# A nanobody against a GK1464-like domain

The starting design is a nanobody that lays its CDR3 loop along a strand of its target, a GK1464-like domain-containing protein from Priestia.

Target sequence: MEYVKRETAISELTHHMDDILNKYNLQGVSVYEEEGEGNHYYLGYTVKKDDHVFMLNRPYIKDKDGKLAVEKQEWTVQGNEGETNGYTSLEDAFQKIDEIIH

Starting design: EVQLVESGGGVVQPGGSLRLSCAASGFTLSHYLNYWYRQAAGIERELIAAIDSGGKTMYVDSVKGRFTISRDNSENTMYLQMNSLRAEDTGLYYCATLVTIAGYLHRFYWGQGTLVTVSS

A model of the two together, with the target as the first chain:
């Protein structure tokens, strides 16, 4: 696993925000951050599409110095109707979002 | 400093009712999306209800018609009224808020949880 500073992980996600906004025709995108139990951490995106807000995140693991490494290349989609996981790409996660909206 | 503190959990018989409270400090609760989650032993936390800044509410199917989320903006407090409780509602109940920190960064905050036990 490659561990990086939190700020580096956030910067990596931030660099892709404009591409994601345009590719998926979103009305908004922000970096999503959540500290989990123990050494678990979650980063991804909060997105607004139409009148819905979704949180997409993937798991990271913290080391003893607080650095983060991607634990699994798997996205979770969280919305007001609940949570689904197992999406191996953002494209698959956004397909699920489009299904929920329609 | 952002804090969320749940209270109101307890032991109740099936069919009973409880009202949970979530007191927020360090931010204005009504500016953000607010949530209730629950966690049964050995299971991941699950979303059960949400309320947005405009007061619009959403519920998962398993609690629709039984649970009501509400917010008292003057007390900076959110509530979950739980009616017709069932054994499967037993768990640790958390409030959570998605707070905008700076520009394009959203941070998700959790409370510490309050225990609800529905015993037959």
């Amino acid at each position: 696993m490659e561990y990086v500073k939190r700020e580096t992980a956030i910067s990596e996600l931030t660099h892709h925000m404009d591409d994601i906004l345009n590719k998926y025709n979103l009305q908004g995108v922000s970096v999503y951050e959540e500290e989990g139990e123990g050494n678990h951490y979650y980063l991804g995106y909060t997105v607004k599409k139409d009148d819905h807000v979704f949180m997409l995140n993937r798991p990271y693991i913290k080391d003893k110095d607080g650095k983060l490494a991607v634990e699994k290349q798997e996205w979770t989609v969280q919305g007001n109707e609940g949570e689904t996981n197992g999406y191996t790409s953002l494209e698959d996660a956004f397909q699920k979002i489009d299904e929920i909206i329609h | 400093e952002v804090q969320l503190v749940e209270s109101g959990g307890g032991v109740v018989q099936p069919g009973g009712s409880l009202r949970l409270s979530c007191a927020a400090s360090g931010f204005t609760l009504s500016h953000y999306l607010n949530y209730w989650y629950r966690q049964a032993a050995g299971i991941e936390r699950e979303l059960i209800a949400a309320i947005d800044s405009g007061g619009k509410t959403m519920y998962v199917d398993s609690v629709k018609g039984r649970f009501t989320i509400s917010r008292d903006n003057s007390e900076n407090t959110m509530y979950l009224q739980m009616n017709s409780l069932r054994a499967e509602d037993t768990g640790l109940y958390y409030c959570a808020t998605l707070v905008t920190i700076a520009g394009y960064l959203h941070r998700f905050y959790w409370g510490q949880g309050t225990l609800v036990t529905v015993s037959s």

The binder's Tyr104, His106 and Phe108 pair backbone to backbone with the target strand at Val31 and Glu33. Binder residues Tyr35, Leu98 and Phe108 gather around target Met55, while CDR2 faces the target loop carrying Asn80. Numbering runs sequentially along each chain, without an antibody scheme. All structures and effects on binding here are computed, not measured.

## CDR3 at the target's sheet

The binder's Phe108 rests against target Tyr32, Glu34 and Met55. What would you expect from the mutation F108H?

Result: Expect much weaker binding. No reliable bound arrangement emerges, possibly because the smaller, more polar ring is a poor partner for Met55.

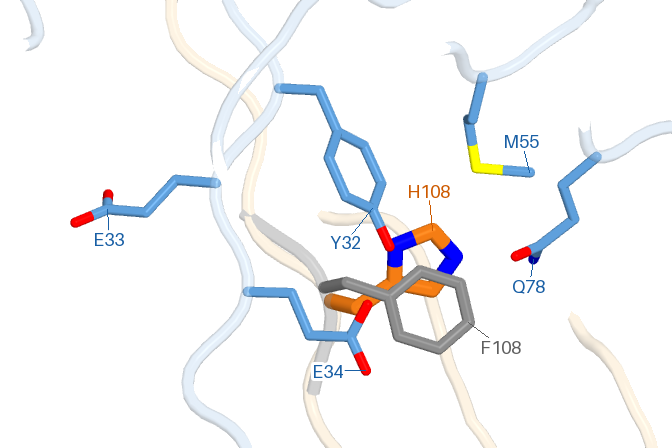
F108H is laid onto the earlier design's pose near target Tyr32, Glu34 and Met55, with the old side chain gray, the new one orange and target residues blue. Only one of the repeated predictions is pictured each time, with dashes for its possible hydrogen bonds; the discussion ignores those that don't recur across predictions.

The same phenylalanine borders an acid, target Glu34. What's the verdict on F108R?

Result: Unfavourable, with far weaker predicted binding. The binder's placement is again uncertain, and a charge beside Met55 is probably costly. The starting design remains the current lead.

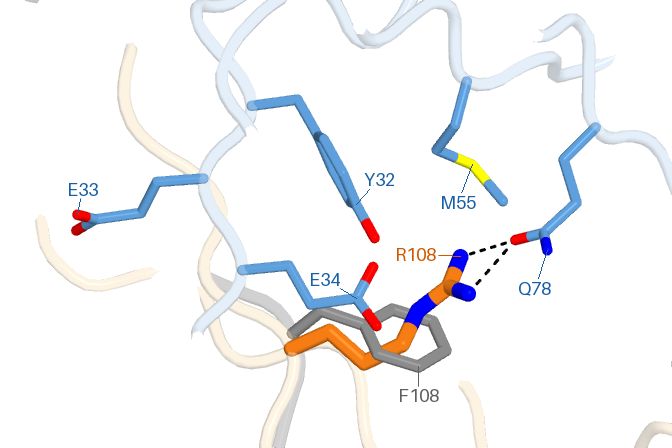
F108R is shown with target Tyr32, Glu34 and Met55.

## CDR2 and the Asn80 loop

The binder's Ala50 only grazes target Asn80. Is A50N a good idea or a bad one?

Result: A good idea, as predicted affinity rises, and the mutation is kept. Asn50 also just brushes Asn80, so the contacts leave the gain unexplained.

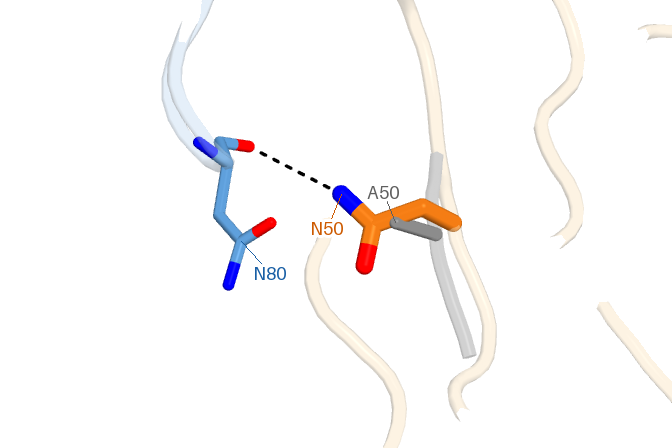
A50N is shown with target Asn80.

Nearby, the binder's Met58 leans on that same Asn80. What would you expect from M58S?

Result: Expect stronger binding, so Ser58 joins the current lead. It still touches Asn80, and binder Val60 now meets target Glu81. Removing methionine may let the loop settle differently against the binder.

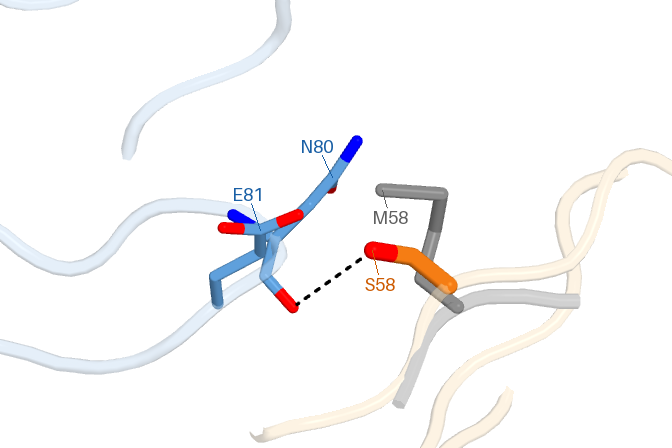
M58S is shown with target Asn80 and Glu81.

## CDR3 and CDR1 across the sheet

The binder's Leu98 sits against target Tyr32 and Met55. What's the verdict on L98R?

Result: Unfavourable, with binding predicted to fall sharply. No dependable complex is found. A long, charged side chain probably fits badly on this hydrophobic patch.

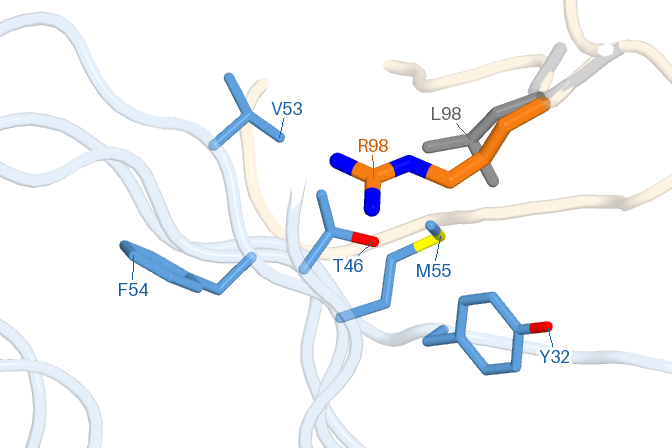
L98R is laid onto the earlier design's pose near target Tyr32, Val53 and Met55.

With CDR2 altered, the binder's Phe108 still touches target Tyr32, Glu34 and Met55. Is F108R a good or bad idea in this setting?

Result: A bad idea; predicted binding drops steeply. The binder finds no convincing position, and phenylalanine stays.

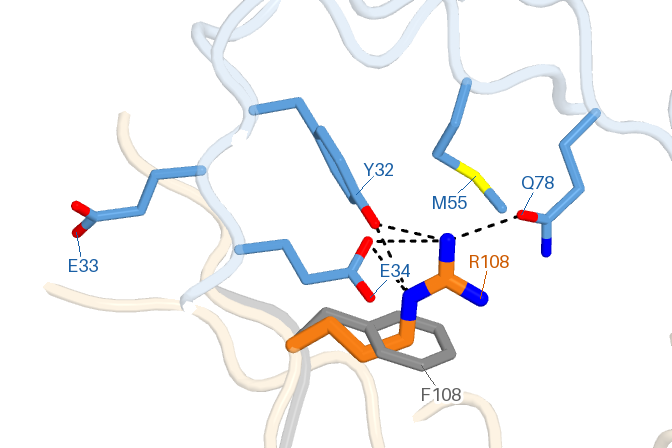
F108R is shown among target Tyr32, Glu34 and Met55.

This trial pairs two binder mutations. Asn34 has no lasting contact with the target, and Gly103 only skims target Ser30. What would you expect from N34S with G103S?

Result: Expect stronger binding, and both are carried forward. Ser103 hydrogen-bonds through its backbone to Ser30, while Ser34 makes no consistent contact. Replacing glycine may steady CDR3, but neither mutation is tried alone, so neither can claim the credit.

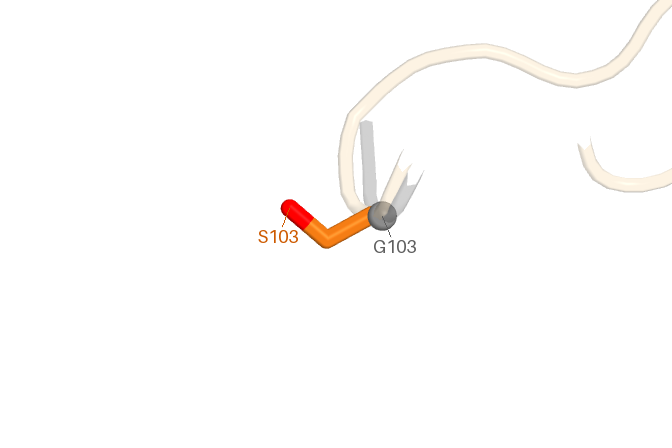
G103S is shown with no target residue near enough to draw.

In this new lead, the binder's Phe108 retains its neighbours, target Tyr32, Glu34 and Met55. What's the verdict on F108R here?

Result: Unfavourable, with much weaker computed binding. Arg108 keeps the backbone pairing, forms a salt bridge with Glu34 and hydrogen-bonds to target Tyr32 and Gln78. Binder Leu105 also reaches target Glu33. Yet binder positions 108 and 98 both lose Met55, and binder Leu33 leaves target Val53. The new polar bonds apparently cannot repay the lost hydrophobic contact.

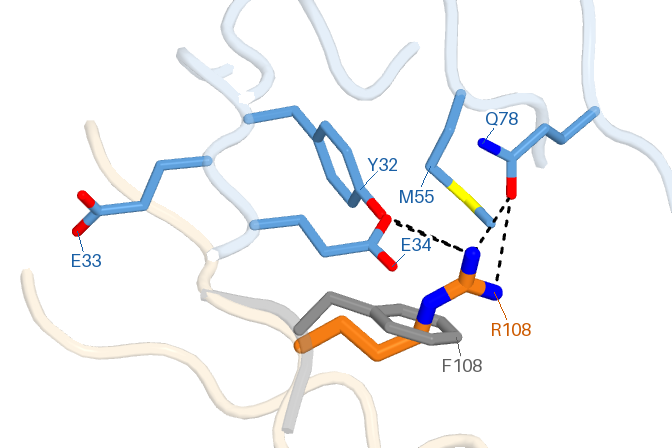
F108R is shown with target Tyr32, Glu34, Met55 and Gln78.

Tyrosine adds only a hydroxyl to the binder's ring beside target Tyr32, Glu34 and Met55. So, F108Y: good idea or bad?

Result: Bad; modelled binding drops a long way. Tyr108 keeps Tyr32, Glu34 and the backbone pairing, and binder Leu105 again meets target Glu33. But the tyrosine hydrogen-bonds to target Gln78 and loses Met55, suggesting that satisfying the hydroxyl draws the ring off a more valuable partner.

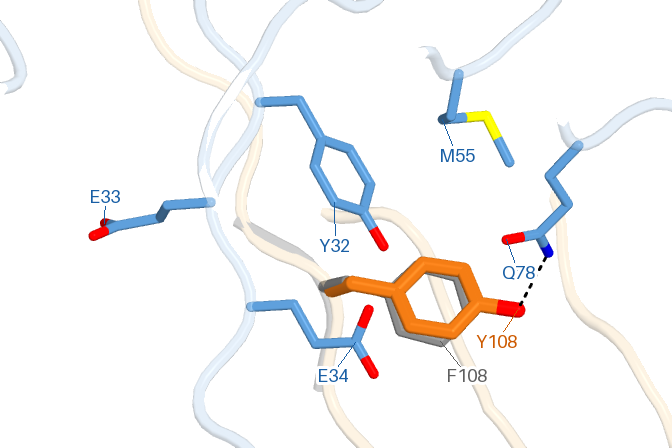
F108Y is shown with target Tyr32, Glu34, Met55 and Gln78.

From CDR1, the binder's Tyr35 also presses against target Met55. What would you expect from Y35D?

Result: Expect far weaker binding. The complex cannot be placed with confidence. Aspartate likely hurts by replacing a broad ring with a short, charged group beside a nonpolar side chain.

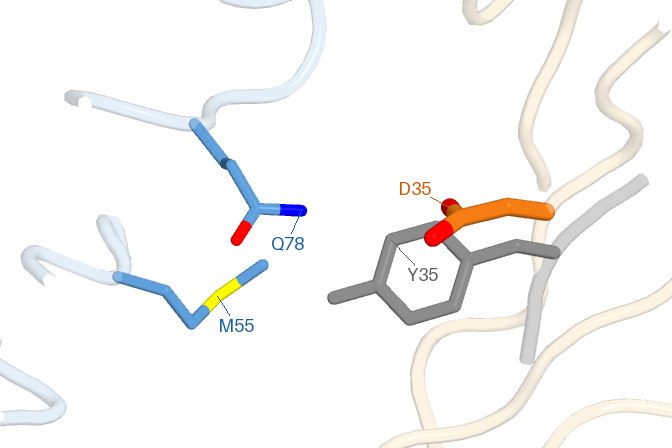
Y35D is shown with target Met55 and Gln78.

## CDR2 around Asn80

In the current lead, binder Ser58 lies against target Asn80. What's the verdict on S58Y?

Result: Favourable: predicted binding improves, and Tyr58 is kept. Its partner is still Asn80, whose amide may lie well against a flat ring. Serine also beats methionine, however, so size alone cannot explain this position.

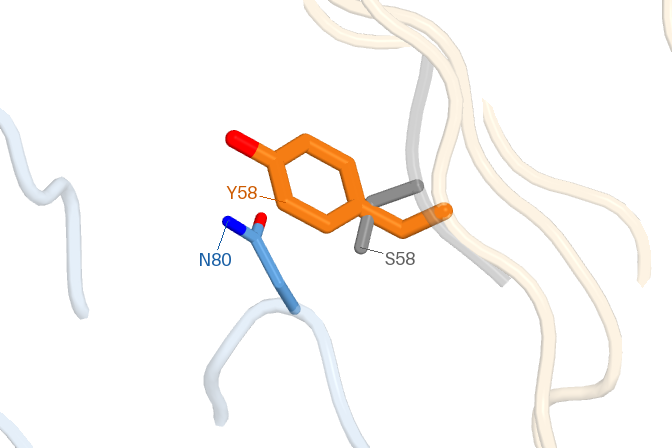
S58Y is shown with target Asn80.

By now the binder's Asn50 hydrogen-bonds to the backbone of target Asn80. Is N50E a good idea or a bad one?

Result: A bad one, with a large drop in predicted affinity. Glu50 touches Asn80, and binder Leu105 picks up target Glu33, but the hydrogen bond is gone. A plausible reason is that asparagine's amide can donate to a backbone carbonyl, whereas glutamate's carboxylate cannot.

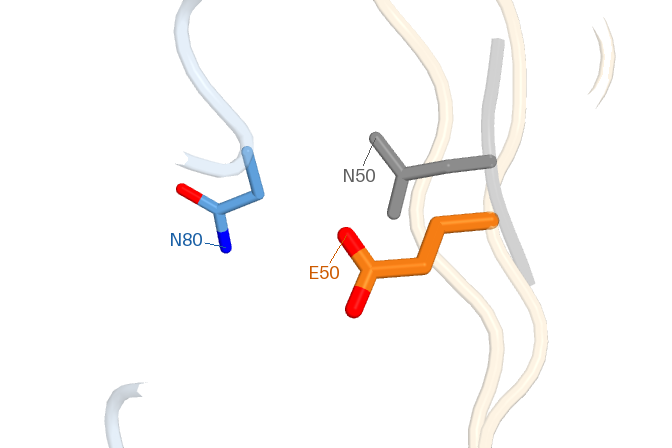
N50E is shown with target Asn80.

## The Met55 patch and its acidic border

Consider the binder's Tyr35 and its contact with target Met55. What would you expect from Y35V?

Result: Expect much weaker binding. Val35 has no stable hold on the target. Binder Phe108 also loses Met55 and binder Leu33 loses target Val53, although binder Tyr58 and Trp110 gain contact with target Glu81 and Glu34, respectively. Since valine and aspartate both fare poorly, the ring's reach probably matters.

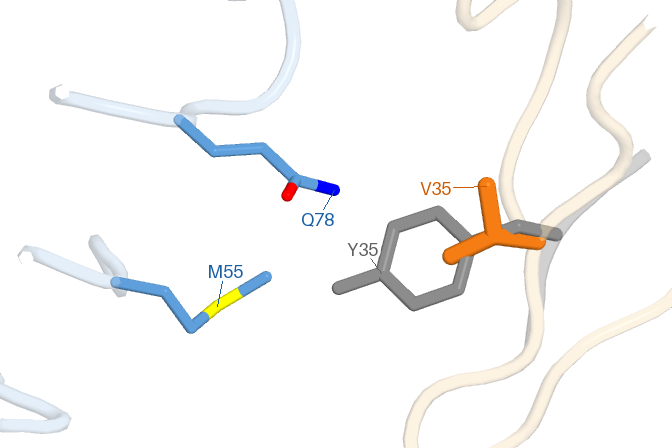
Y35V is shown with target Met55 and Gln78.

With Tyr58 in place, the binder's Phe108 still nestles among target Tyr32, Glu34 and Met55. What's the verdict on F108R now?

Result: Unfavourable, with far weaker modelled binding. Arg108 again bonds to target Tyr32, Glu34 and Gln78, and binder Arg107 gains a salt bridge with target Glu33. Binder Tyr37 loses its bond to Gln78, and binder positions 98 and 108 once more let go of Met55, the likely recurring cost.

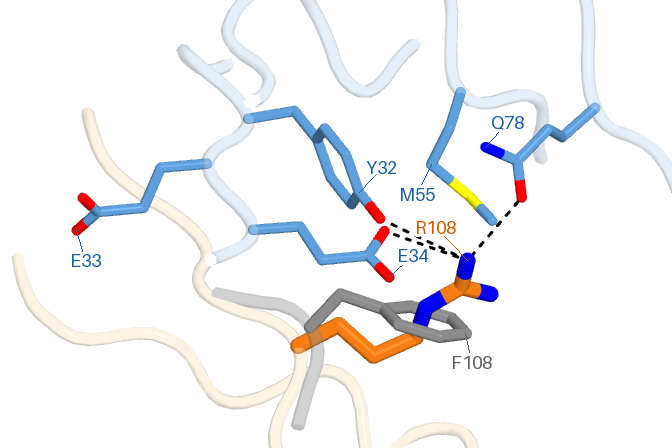
F108R is shown with target Tyr32, Glu33, Glu34, Met55 and Gln78.

The binder's Arg107 lies along target Glu33 and forms a salt bridge with target Glu35, but it also sits near the positive charge of target Arg6. R107M: good idea or bad?

Result: Bad; computed binding falls heavily. Met107 keeps the Glu33 contact and gives up the salt bridge, which suggests that attraction to Glu35 outweighs repulsion from Arg6.

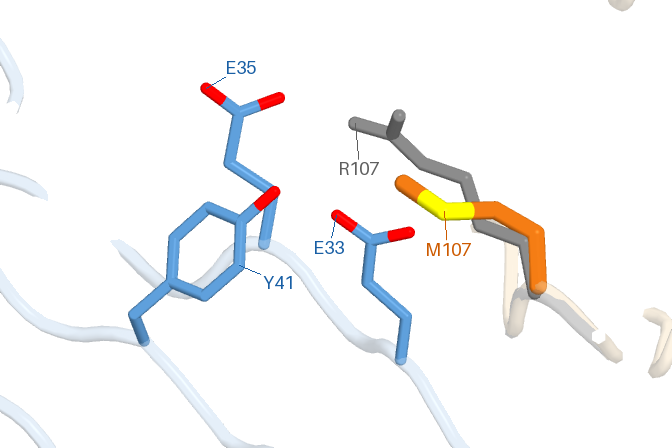
R107M is shown with target Glu33, Glu35 and Tyr41.

The binder's Leu98 still touches target Tyr32 and Met55. What would you expect from L98F?

Result: Expect far weaker binding. No trustworthy bound structure results. Phenylalanine is hydrophobic but, like arginine, larger than leucine, so space here is probably tight.

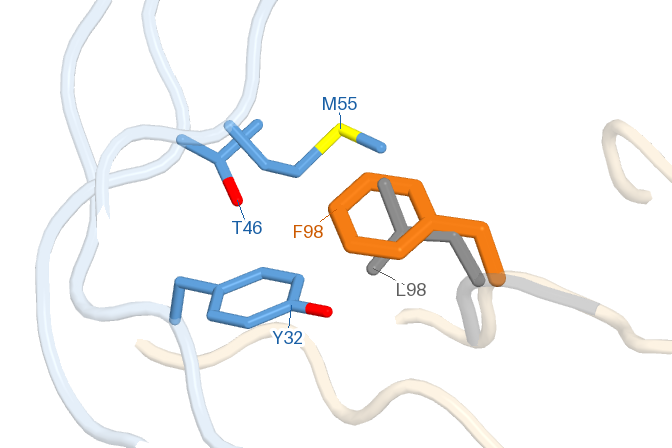
L98F is shown with target Tyr32, Thr46 and Met55.

## The whole interface

The best design in the series differs from the start by N34S, A50N, M58Y and G103S. It is predicted to bind far better, with a confidently modelled interface.

Final design: EVQLVESGGGVVQPGGSLRLSCAASGFTLSHYLSYWYRQAAGIERELIANIDSGGKTYYVDSVKGRFTISRDNSENTMYLQMNSLRAEDTGLYYCATLVTIASYLHRFYWGQGTLVTVSS

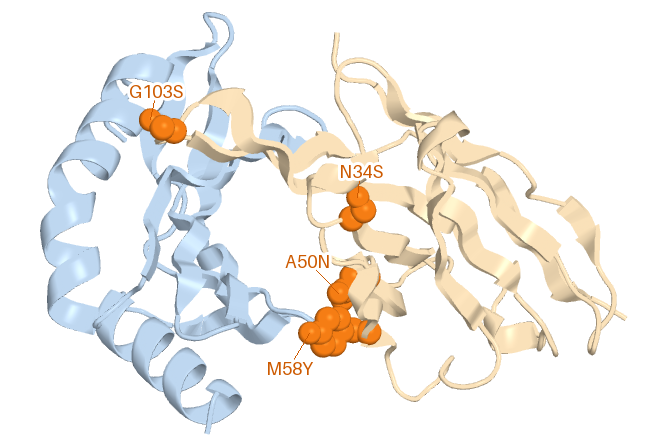
The final complex is shown with the target pale blue, the binder pale orange and side chains that differ from the start as orange spheres.

What does this target want from a binder? The predictions favor a CDR3 backbone paired with target Val31 and Glu33, and a close hydrophobic fit around target Met55. On the binder, that means an aromatic Tyr35, a compact Leu98 and a nonpolar ring at Phe108. They also favor a positive Arg107 facing target Glu35, with Asn50's amide and Tyr58's ring at target Asn80. Serines at binder positions 34 and 103 are supported only as a pair.

They disfavor polar or charged replacements at binder position 108, extra bulk at 98, short side chains at 35, an acid at 50 and loss of the charge at 107. Above all, avoid trading contact with target Met55 for extra hydrogen bonds or salt bridges.